Diadenosine hexaphosphate hydrolase is a bacterial enzyme that cleaves dinucleoside polyphosphates. The site considered here centred on a helix near its C-terminus, flanked by a strand and by the tail of the chain, and the binder was a nanobody of 117 residues. All structures were predicted, and effects on binding were computed from their interfaces rather than measured.

The target sequence was: MGGVERVLAASAVITDDAGRVLLVLRGEEPEKGCWSVPGGSAEPGETPAQTARREAWEETGLHVEIGQELWTVDVPTGDGRVFEIHDFAATVTAGNLTPGDDADDARWFTPDELTQVPLTTSLLDYLALAGIVPAR

The starting nanobody, numbered sequentially rather than by an antibody convention, was: EVQLVESGGGLVQPGGSLTLSCAASGFTFSIIIMAWYRQAPGKKRELVAYIFSDGRIGYMKSVKGRFTISRDNAKNSVYLQMNSLRAEDTAVYYCAALGPGLPRLYWGQGTLVTVSS

Folding the sequences together gives this model.
Amino acid sequence: MGGVERVLAASAVITDDAGRVLLVLRGEEPEKGCWSVPGGSAEPGETPAQTARREAWEETGLHVEIGQELWTVDVPTGDGRVFEIHDFAATVTAGNLTPGDDADDARWFTPDELTQVPLTTSLLDYLALAGIVPAR
Amino acid sequence: EVQLVESGGGLVQPGGSLTLSCAASGFTFSIIIMAWYRQAPGKKRELVAYIFSDGRIGYMKSVKGRFTISRDNAKNSVYLQMNSLRAEDTAVYYCAALGPGLPRLYWGQGTLVTVSS
């Protein structure tokens, strides 16, 4: 109930018809060197869907169609604000994969490959909960 | 053997409340992610809420603020407190488990919640 200010953020969970997921390699702390979904904070006036689409392009060079909102996560900041992070399903409509300025790399991963690389905390669990990666 | 047993479903009027419970056995409960899913007639099963072993919690948008997930590791149980129930919440609710030491996502048998006048 306390602080009601919400700081919007969004991520795109980009998949293809082969069941791969597109991730970006974090170049900054926290979790530098781990793979994550492309995403970031909303710019003034952006909806979460617009944020997810923009961040996907900025970090991967790909234009995406934003689909269903999969999940919203609230992360308290400790100063009375809450980061409201929206995760959206997304698919590529155009562009060539080119990692952006804030990412060291961007790659497609099969579900099996995801078990072999360092991921940001709990990412595999979130993907499984949302049905993006099959439970095995 | 992994077992998940839901209880607490029933018939309730709009605006009412119910508490669902899920008793778990056959794995180390304290390290496992627990979740509630639901399936309404003619619709796909959808994730409702989850709770990680470290207490992180998430909700689908339509239930946030009305439903509360919690866990009691001493009783190997997870709960879903459902308040301000609406007709659209009518579904079979399933407890689910995933995480370290489990080879796949496990489901309970489900408990029916009907919200009707």

In the starting model, Leu129 of the target helix was surrounded by the binder's Leu47, Tyr50, Phe52 and Leu98, with Tyr37 hydrogen-bonded to its backbone. In CDR2, Tyr50 and Phe52 also met target Tyr126, and Arg56 formed a hydrogen bond with target Ser122. Ile33 of CDR1 lay against target Asp125, while framework Lys64 paired with target Asp74, close to the like charge of target Arg6.

The first variant, G58S/Y59I, altered two CDR2 residues. Gly58 had no lasting contact, and Tyr59 only grazed Trp71 and Thr72 of the target strand. The predicted interface was likely worse than that of the start, which remained the working design. The variant could not be placed reliably on the target. Losing glycine's backbone freedom or the tyrosine ring may have disturbed CDR2, but the two effects were not separated.

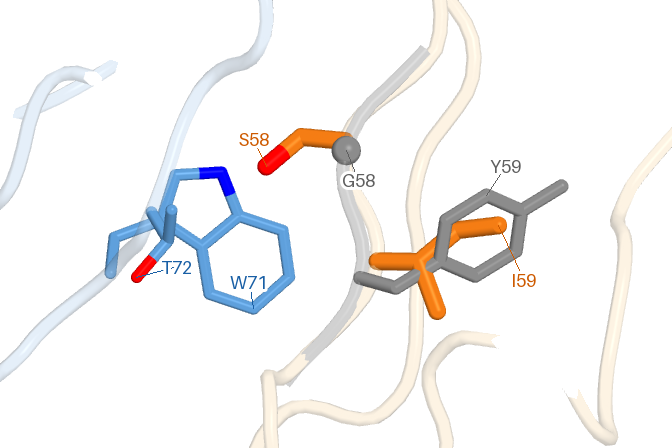
G58S/Y59I is overlaid on the earlier pose near target Trp71 and Thr72, with old side chains in gray, new ones in orange and target residues in blue. Only one of the repeated predictions is pictured each time, with dashes for its possible hydrogen bonds; the description keeps to bonds found in a majority of the models.

P103R replaced a CDR3 proline that brushed target Arg136. The change was expected to leave affinity about the same and was not kept. The arginine rested against target Leu124 but formed no salt bridge, which may explain why its extra reach brought little.

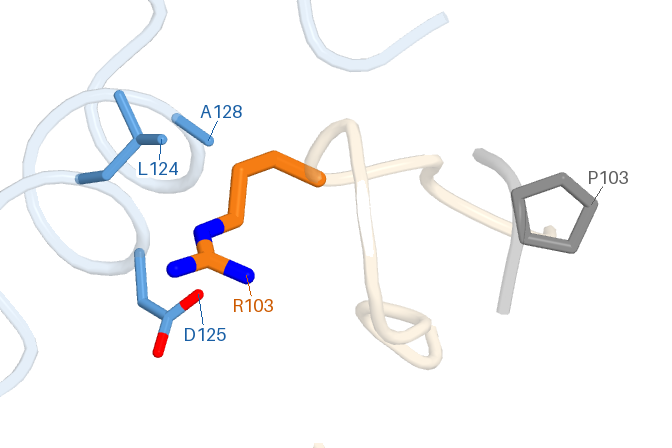
P103R is shown with target Leu124, Asp125 and Ala128, the old binder superimposed on the new pose.

P100E exchanged another CDR3 proline, one with no consistent target contact. With it in place, the modelled binder appeared to outbind the start by a wide margin, and it became the working design. Glu100 found no steady partner either, but binder Ile33 now reached target Leu129, and binder Leu105 met target Ala135. Removing proline's backbone constraint may have let the loop settle differently, although the contacts offered no direct explanation.

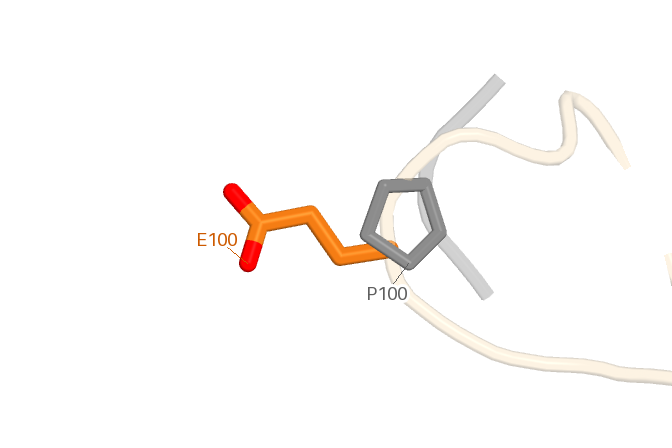
P100E is shown with no target residue near enough to be drawn.

I33D/L105I changed the binder's Ile33, which lay against target Asp125 and Leu129, and its Leu105, which touched target Ala135. Predicted binding worsened sharply, and no dependable complex emerged. An aspartate at position 33 would put one carboxylate beside another and remove nonpolar cover from Leu129. That was a plausible cause, though the altered branching at position 105 could have contributed.

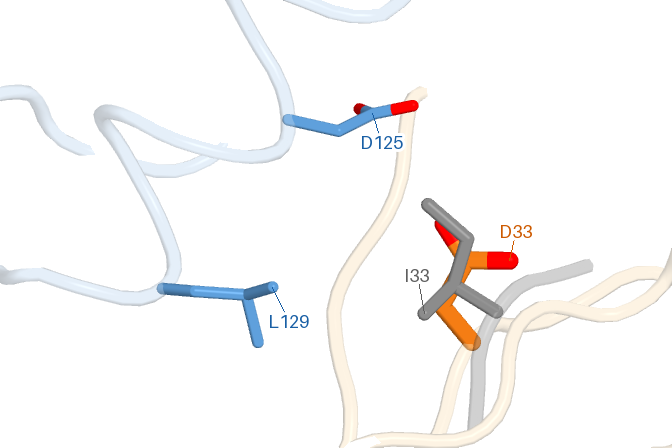
I33D is shown beside target Asp125 and Leu129.

F52S/P103E removed a ring that spanned target Ser122, Asp125, Tyr126 and Leu129, along with the proline near target Arg136. The computed interface was likely poorer than that of the working design. Ser52 only skimmed Tyr126, and Glu103 made equally light contact with Arg136. The binder lost its Arg56 hydrogen bond and some helix packing by Ile33 and Leu98, while its Tyr37, Tyr59 and Lys61 gained contacts with target Leu129, Thr72 and Glu69, respectively. The pattern suggested a binder that had shifted toward the strand as its hold on the helix loosened.

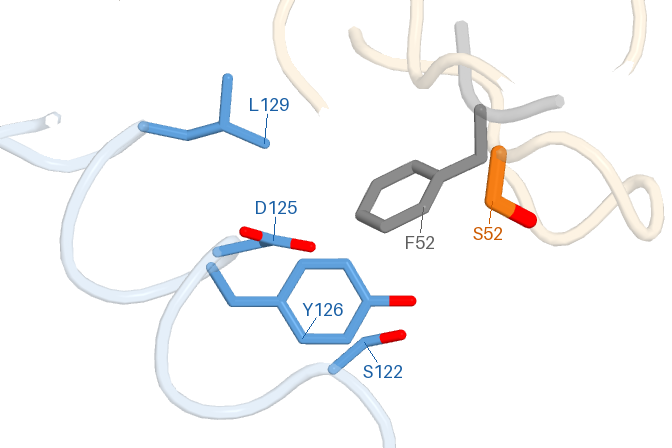
F52S is shown against target Ser122, Asp125, Tyr126 and Leu129.

F52M/P103S replaced the same helix-spanning ring and the same proline. These changes were expected to lower affinity greatly. Met52 kept contact with target Ser122 and Tyr126 but not with Asp125 or Leu129. A backbone hydrogen bond between Ser103 and target Arg136 did not compensate, nor did the return of the starting salt bridge from Lys64 to target Asp74. A flexible chain probably could not cover neighbouring helical turns as a broad, flat ring did.

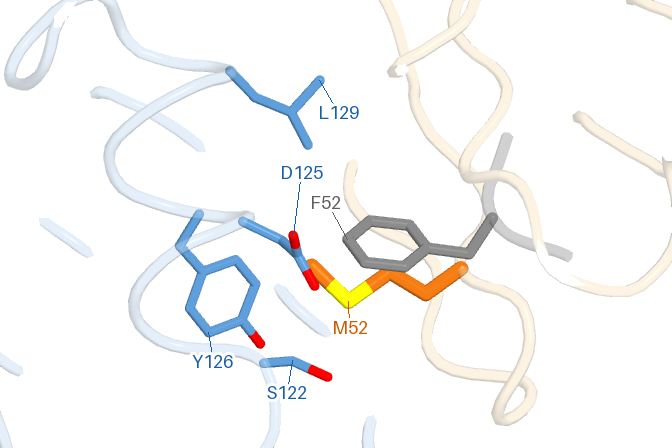
F52M is shown against target Ser122, Asp125, Tyr126 and Leu129.

R56I/P103V put branched nonpolar residues in place of the arginine bonded to target Ser122 and the proline beside target Arg136. In the prediction, this binder appeared to fall far short of the working design, and its position on the target was uncertain. Isoleucine has no side-chain hydrogen-bond donor, so loss of the Ser122 bond was one possible reason, with the valine's share unknown.

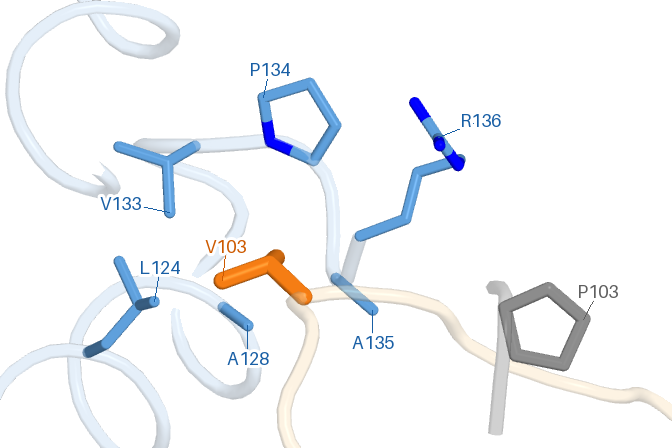
P103V is overlaid on the earlier pose among target Leu124, Ala128 and Val133 through Arg136.

I33R/L98F altered two aliphatic residues of the binder. Ile33 touched target Asp125 and Leu129, and Leu98 touched target Ala128, Leu129 and Ala135. Computed binding deteriorated severely, leaving no trustworthy arrangement to inspect. Arginine might in principle have paired with Asp125, but both replacements were larger and may have crowded the packing around Leu129.

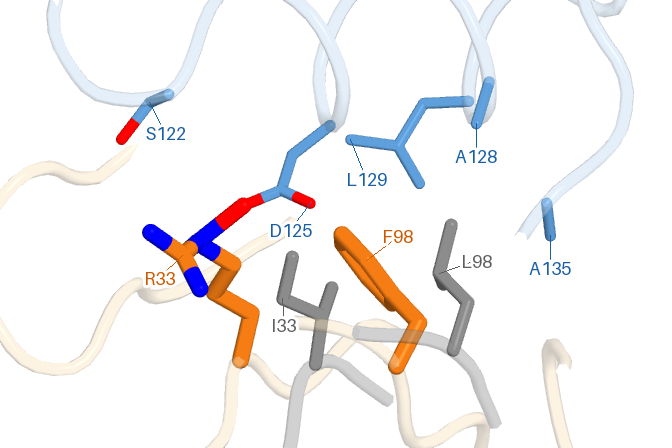
I33R/L98F is shown with target Ser122, Asp125, Ala128, Leu129 and Ala135.

R56W/R104Q replaced two binder arginines, the first bonded to target Ser122 and the second lying against target Arg136. The modelled interface was likely much worse than that of the working design, and no clear binding mode was found. A rigid indole might be unable to reproduce arginine's reach to the serine, though the change at position 104 could also have mattered.

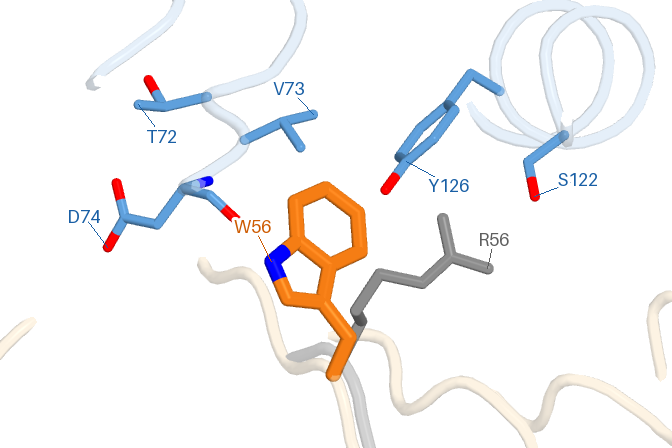
R56W is overlaid on the earlier pose near target Thr72, Val73, Asp74, Ser122 and Tyr126.

I32Y/P103R combined a change at CDR1 Ile32, which had no stable contact, with arginine in place of the proline that grazed target Arg136. The pair was expected to raise affinity, and it joined P100E in the working design. Tyr32 made no steady contact, but Arg103 formed a salt bridge with target Asp112 and lay along target Leu124, Val133 and Arg136, despite the like charge of the last. It also hydrogen-bonded to the backbone of target Pro134 and paired backbone to backbone with Arg136. Target Asp125 gained packing from binder Leu98 and a hydrogen bond from the backbone of binder Gly101.

Arginine seemed suited to this patch, with a long stem to cross nonpolar surface and a charged tip to meet the acid beyond. Yet P103R alone had been neutral in the starting design, so any benefit probably depended on Tyr32, Glu100 or both.

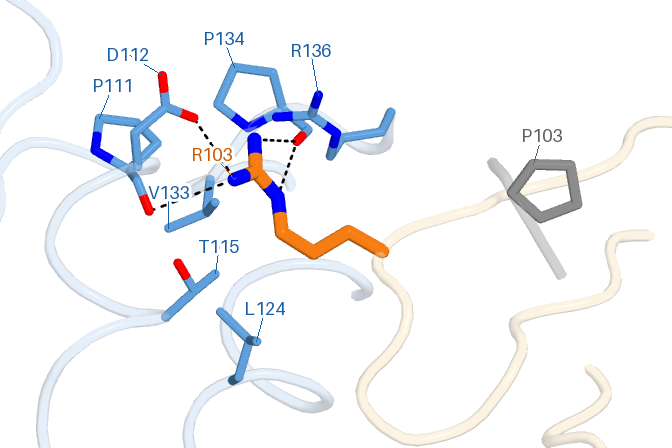
P103R is shown with target Asp112, Leu124, Val133, Pro134 and Arg136, the old binder superimposed on the new pose.

R104L changed the neighbouring CDR3 arginine, by then in only faint contact with target Arg136. With leucine in place, the modelled binder appeared to match the working design, and the change was not adopted. Leu104 sat more closely against Arg136, while binder Arg103 lost contact with target Val133, so gain and loss may have cancelled.

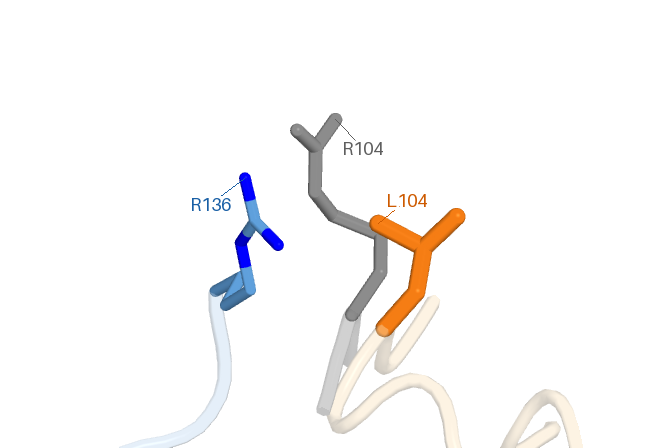
R104L is shown beside target Arg136.

Y50L/R56M replaced the CDR2 ring that met target Tyr126 and Leu129, together with the hydrogen-bond partner of target Ser122. Predicted binding fell steeply, and the variant had no well-defined position. Leucine and methionine supplied neither an aromatic face nor a side-chain donor, which suggested that nonpolar bulk alone was insufficient at one or both positions.

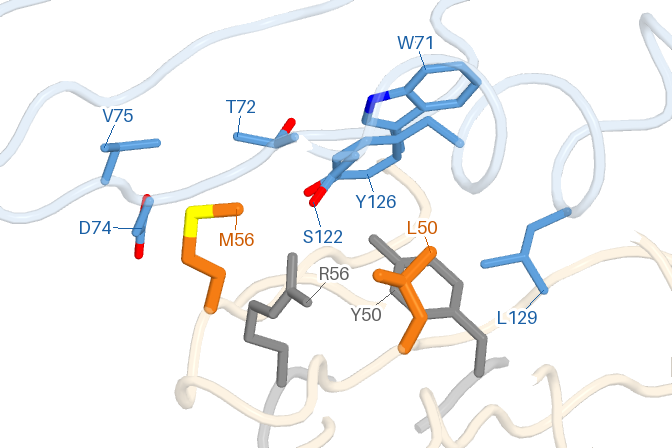
Y50L/R56M is shown with target residues including Trp71, Ser122, Tyr126 and Leu129.

F52L/R103P exchanged the phenylalanine across the target helix and the arginine linking target Asp112 with the tail. The computed interface was likely far inferior to that of the working design. Leu52 made only glancing contact with target Ser122 and Tyr126. Pro103 still touched target Leu124 and kept the backbone bond with target Arg136, against which binder Arg104 now rested, but the salt bridge was gone. Both parts of the interface had thinned, and either could have driven the decline.

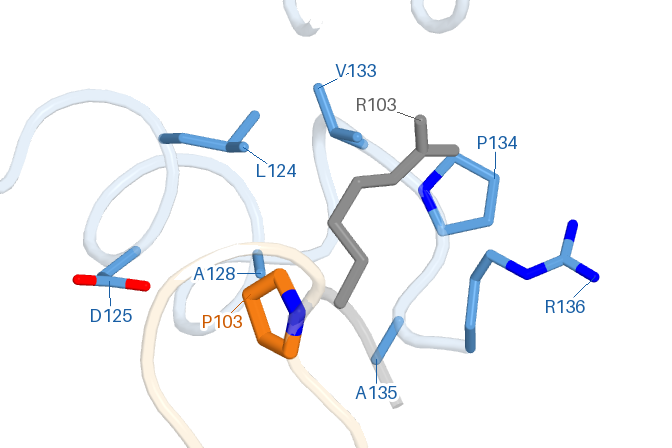
R103P is shown among target Leu124, Asp125, Ala128 and Val133 through Arg136.

E100H removed a binder carboxylate that had come to lie near the like charge of target Asp125. The change was expected to lower affinity, and Glu100 was retained. His100 had no persistent contact, and packing against target Arg136 passed from binder Arg103 to Arg104. Since glutamate outranked both proline and histidine without an attractive contact of its own, it may have acted through loop conformation, in a way that went beyond simply not being proline.

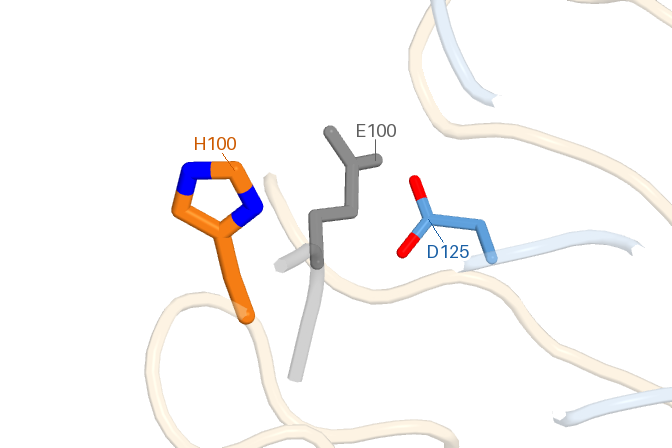
E100H is shown near target Asp125.

I33R/R56K altered the isoleucine covering target Asp125 and Leu129 and the arginine bonded to target Ser122. The resulting binder appeared, in the model, to underperform the working design heavily, and it could not be positioned with confidence. Arginine may again have fitted poorly at position 33. Lysine preserved the charge at position 56 but was shorter and lacked the guanidinium group, so either change could have been responsible.

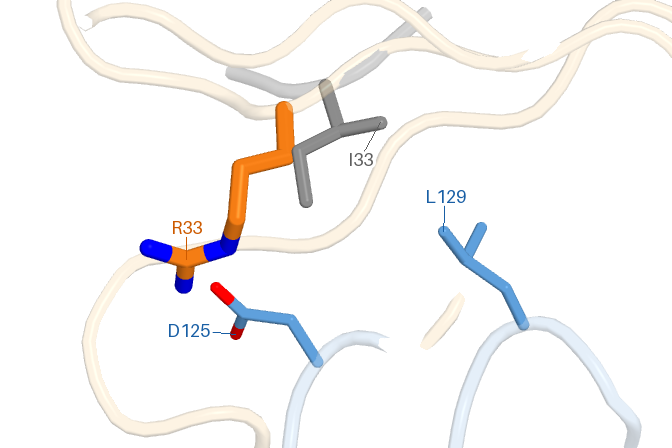
I33R is shown beside target Asp125 and Leu129.

Y50I/R103K replaced the tyrosine against target Tyr126 and Leu129 and the arginine engaging target Asp112 and the tail. Modelled binding worsened greatly, with no reliable complex. Isoleucine probably covered less of the helix than the ring had, and lysine may have been unable to serve Asp112 and the target backbone at once, but neither effect was isolated.

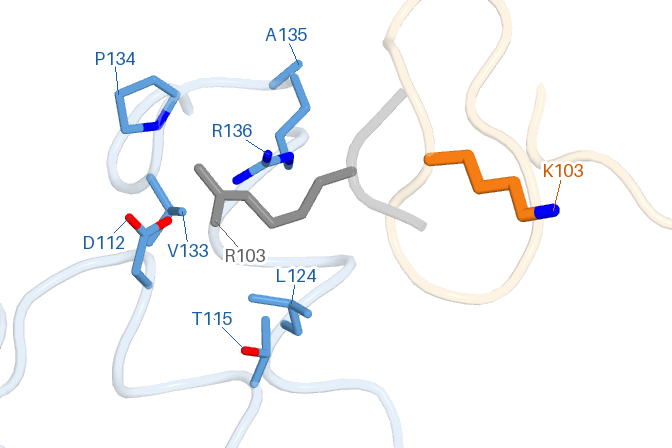
R103K is overlaid on the earlier pose among target Asp112, Thr115, Leu124 and Val133 through Arg136.

The best design overall carried I32Y/P100E/P103R. Its predicted binding ranked far above that of the start, and its interface was modelled with moderate confidence. Its sequence was: EVQLVESGGGLVQPGGSLTLSCAASGFTFSIYIMAWYRQAPGKKRELVAYIFSDGRIGYMKSVKGRFTISRDNAKNSVYLQMNSLRAEDTAVYYCAALGEGLRRLYWGQGTLVTVSS

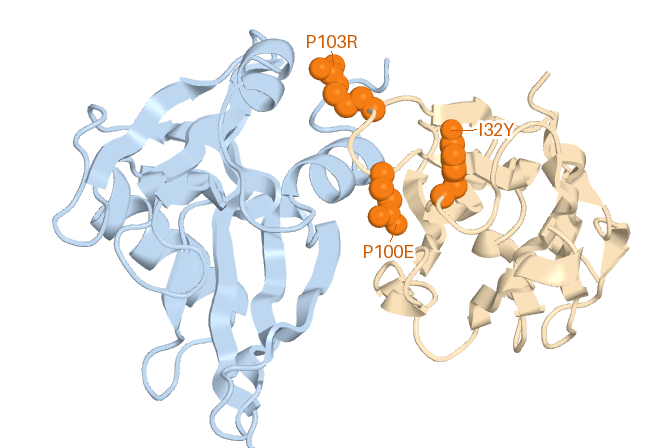
The whole final complex is shown with the target in pale blue, the binder in pale orange and the side chains changed by I32Y/P100E/P103R as orange spheres.

Taken together, the predictions favoured a binder that enclosed target Leu129 and covered the adjoining helix. That meant aromatic rings at binder positions 50 and 52, aliphatic side chains at 33, 47 and 98, and hydrogen bonds from Tyr37 to the Leu129 backbone and from Arg56 to target Ser122. They also favoured arginine at 103, reaching target Asp112 and the tail, when accompanied by tyrosine at 32 and glutamate at 100. Position 104 tolerated either arginine or leucine.

The changes to avoid, on the same predictions, were loss of the rings at 50 or 52, charge at 33, added bulk at 98, replacement of Arg56 or of the engaged Arg103, and proline or histidine at 100. Most of these cautions came from paired changes, so they applied more firmly to the combinations than to any single position.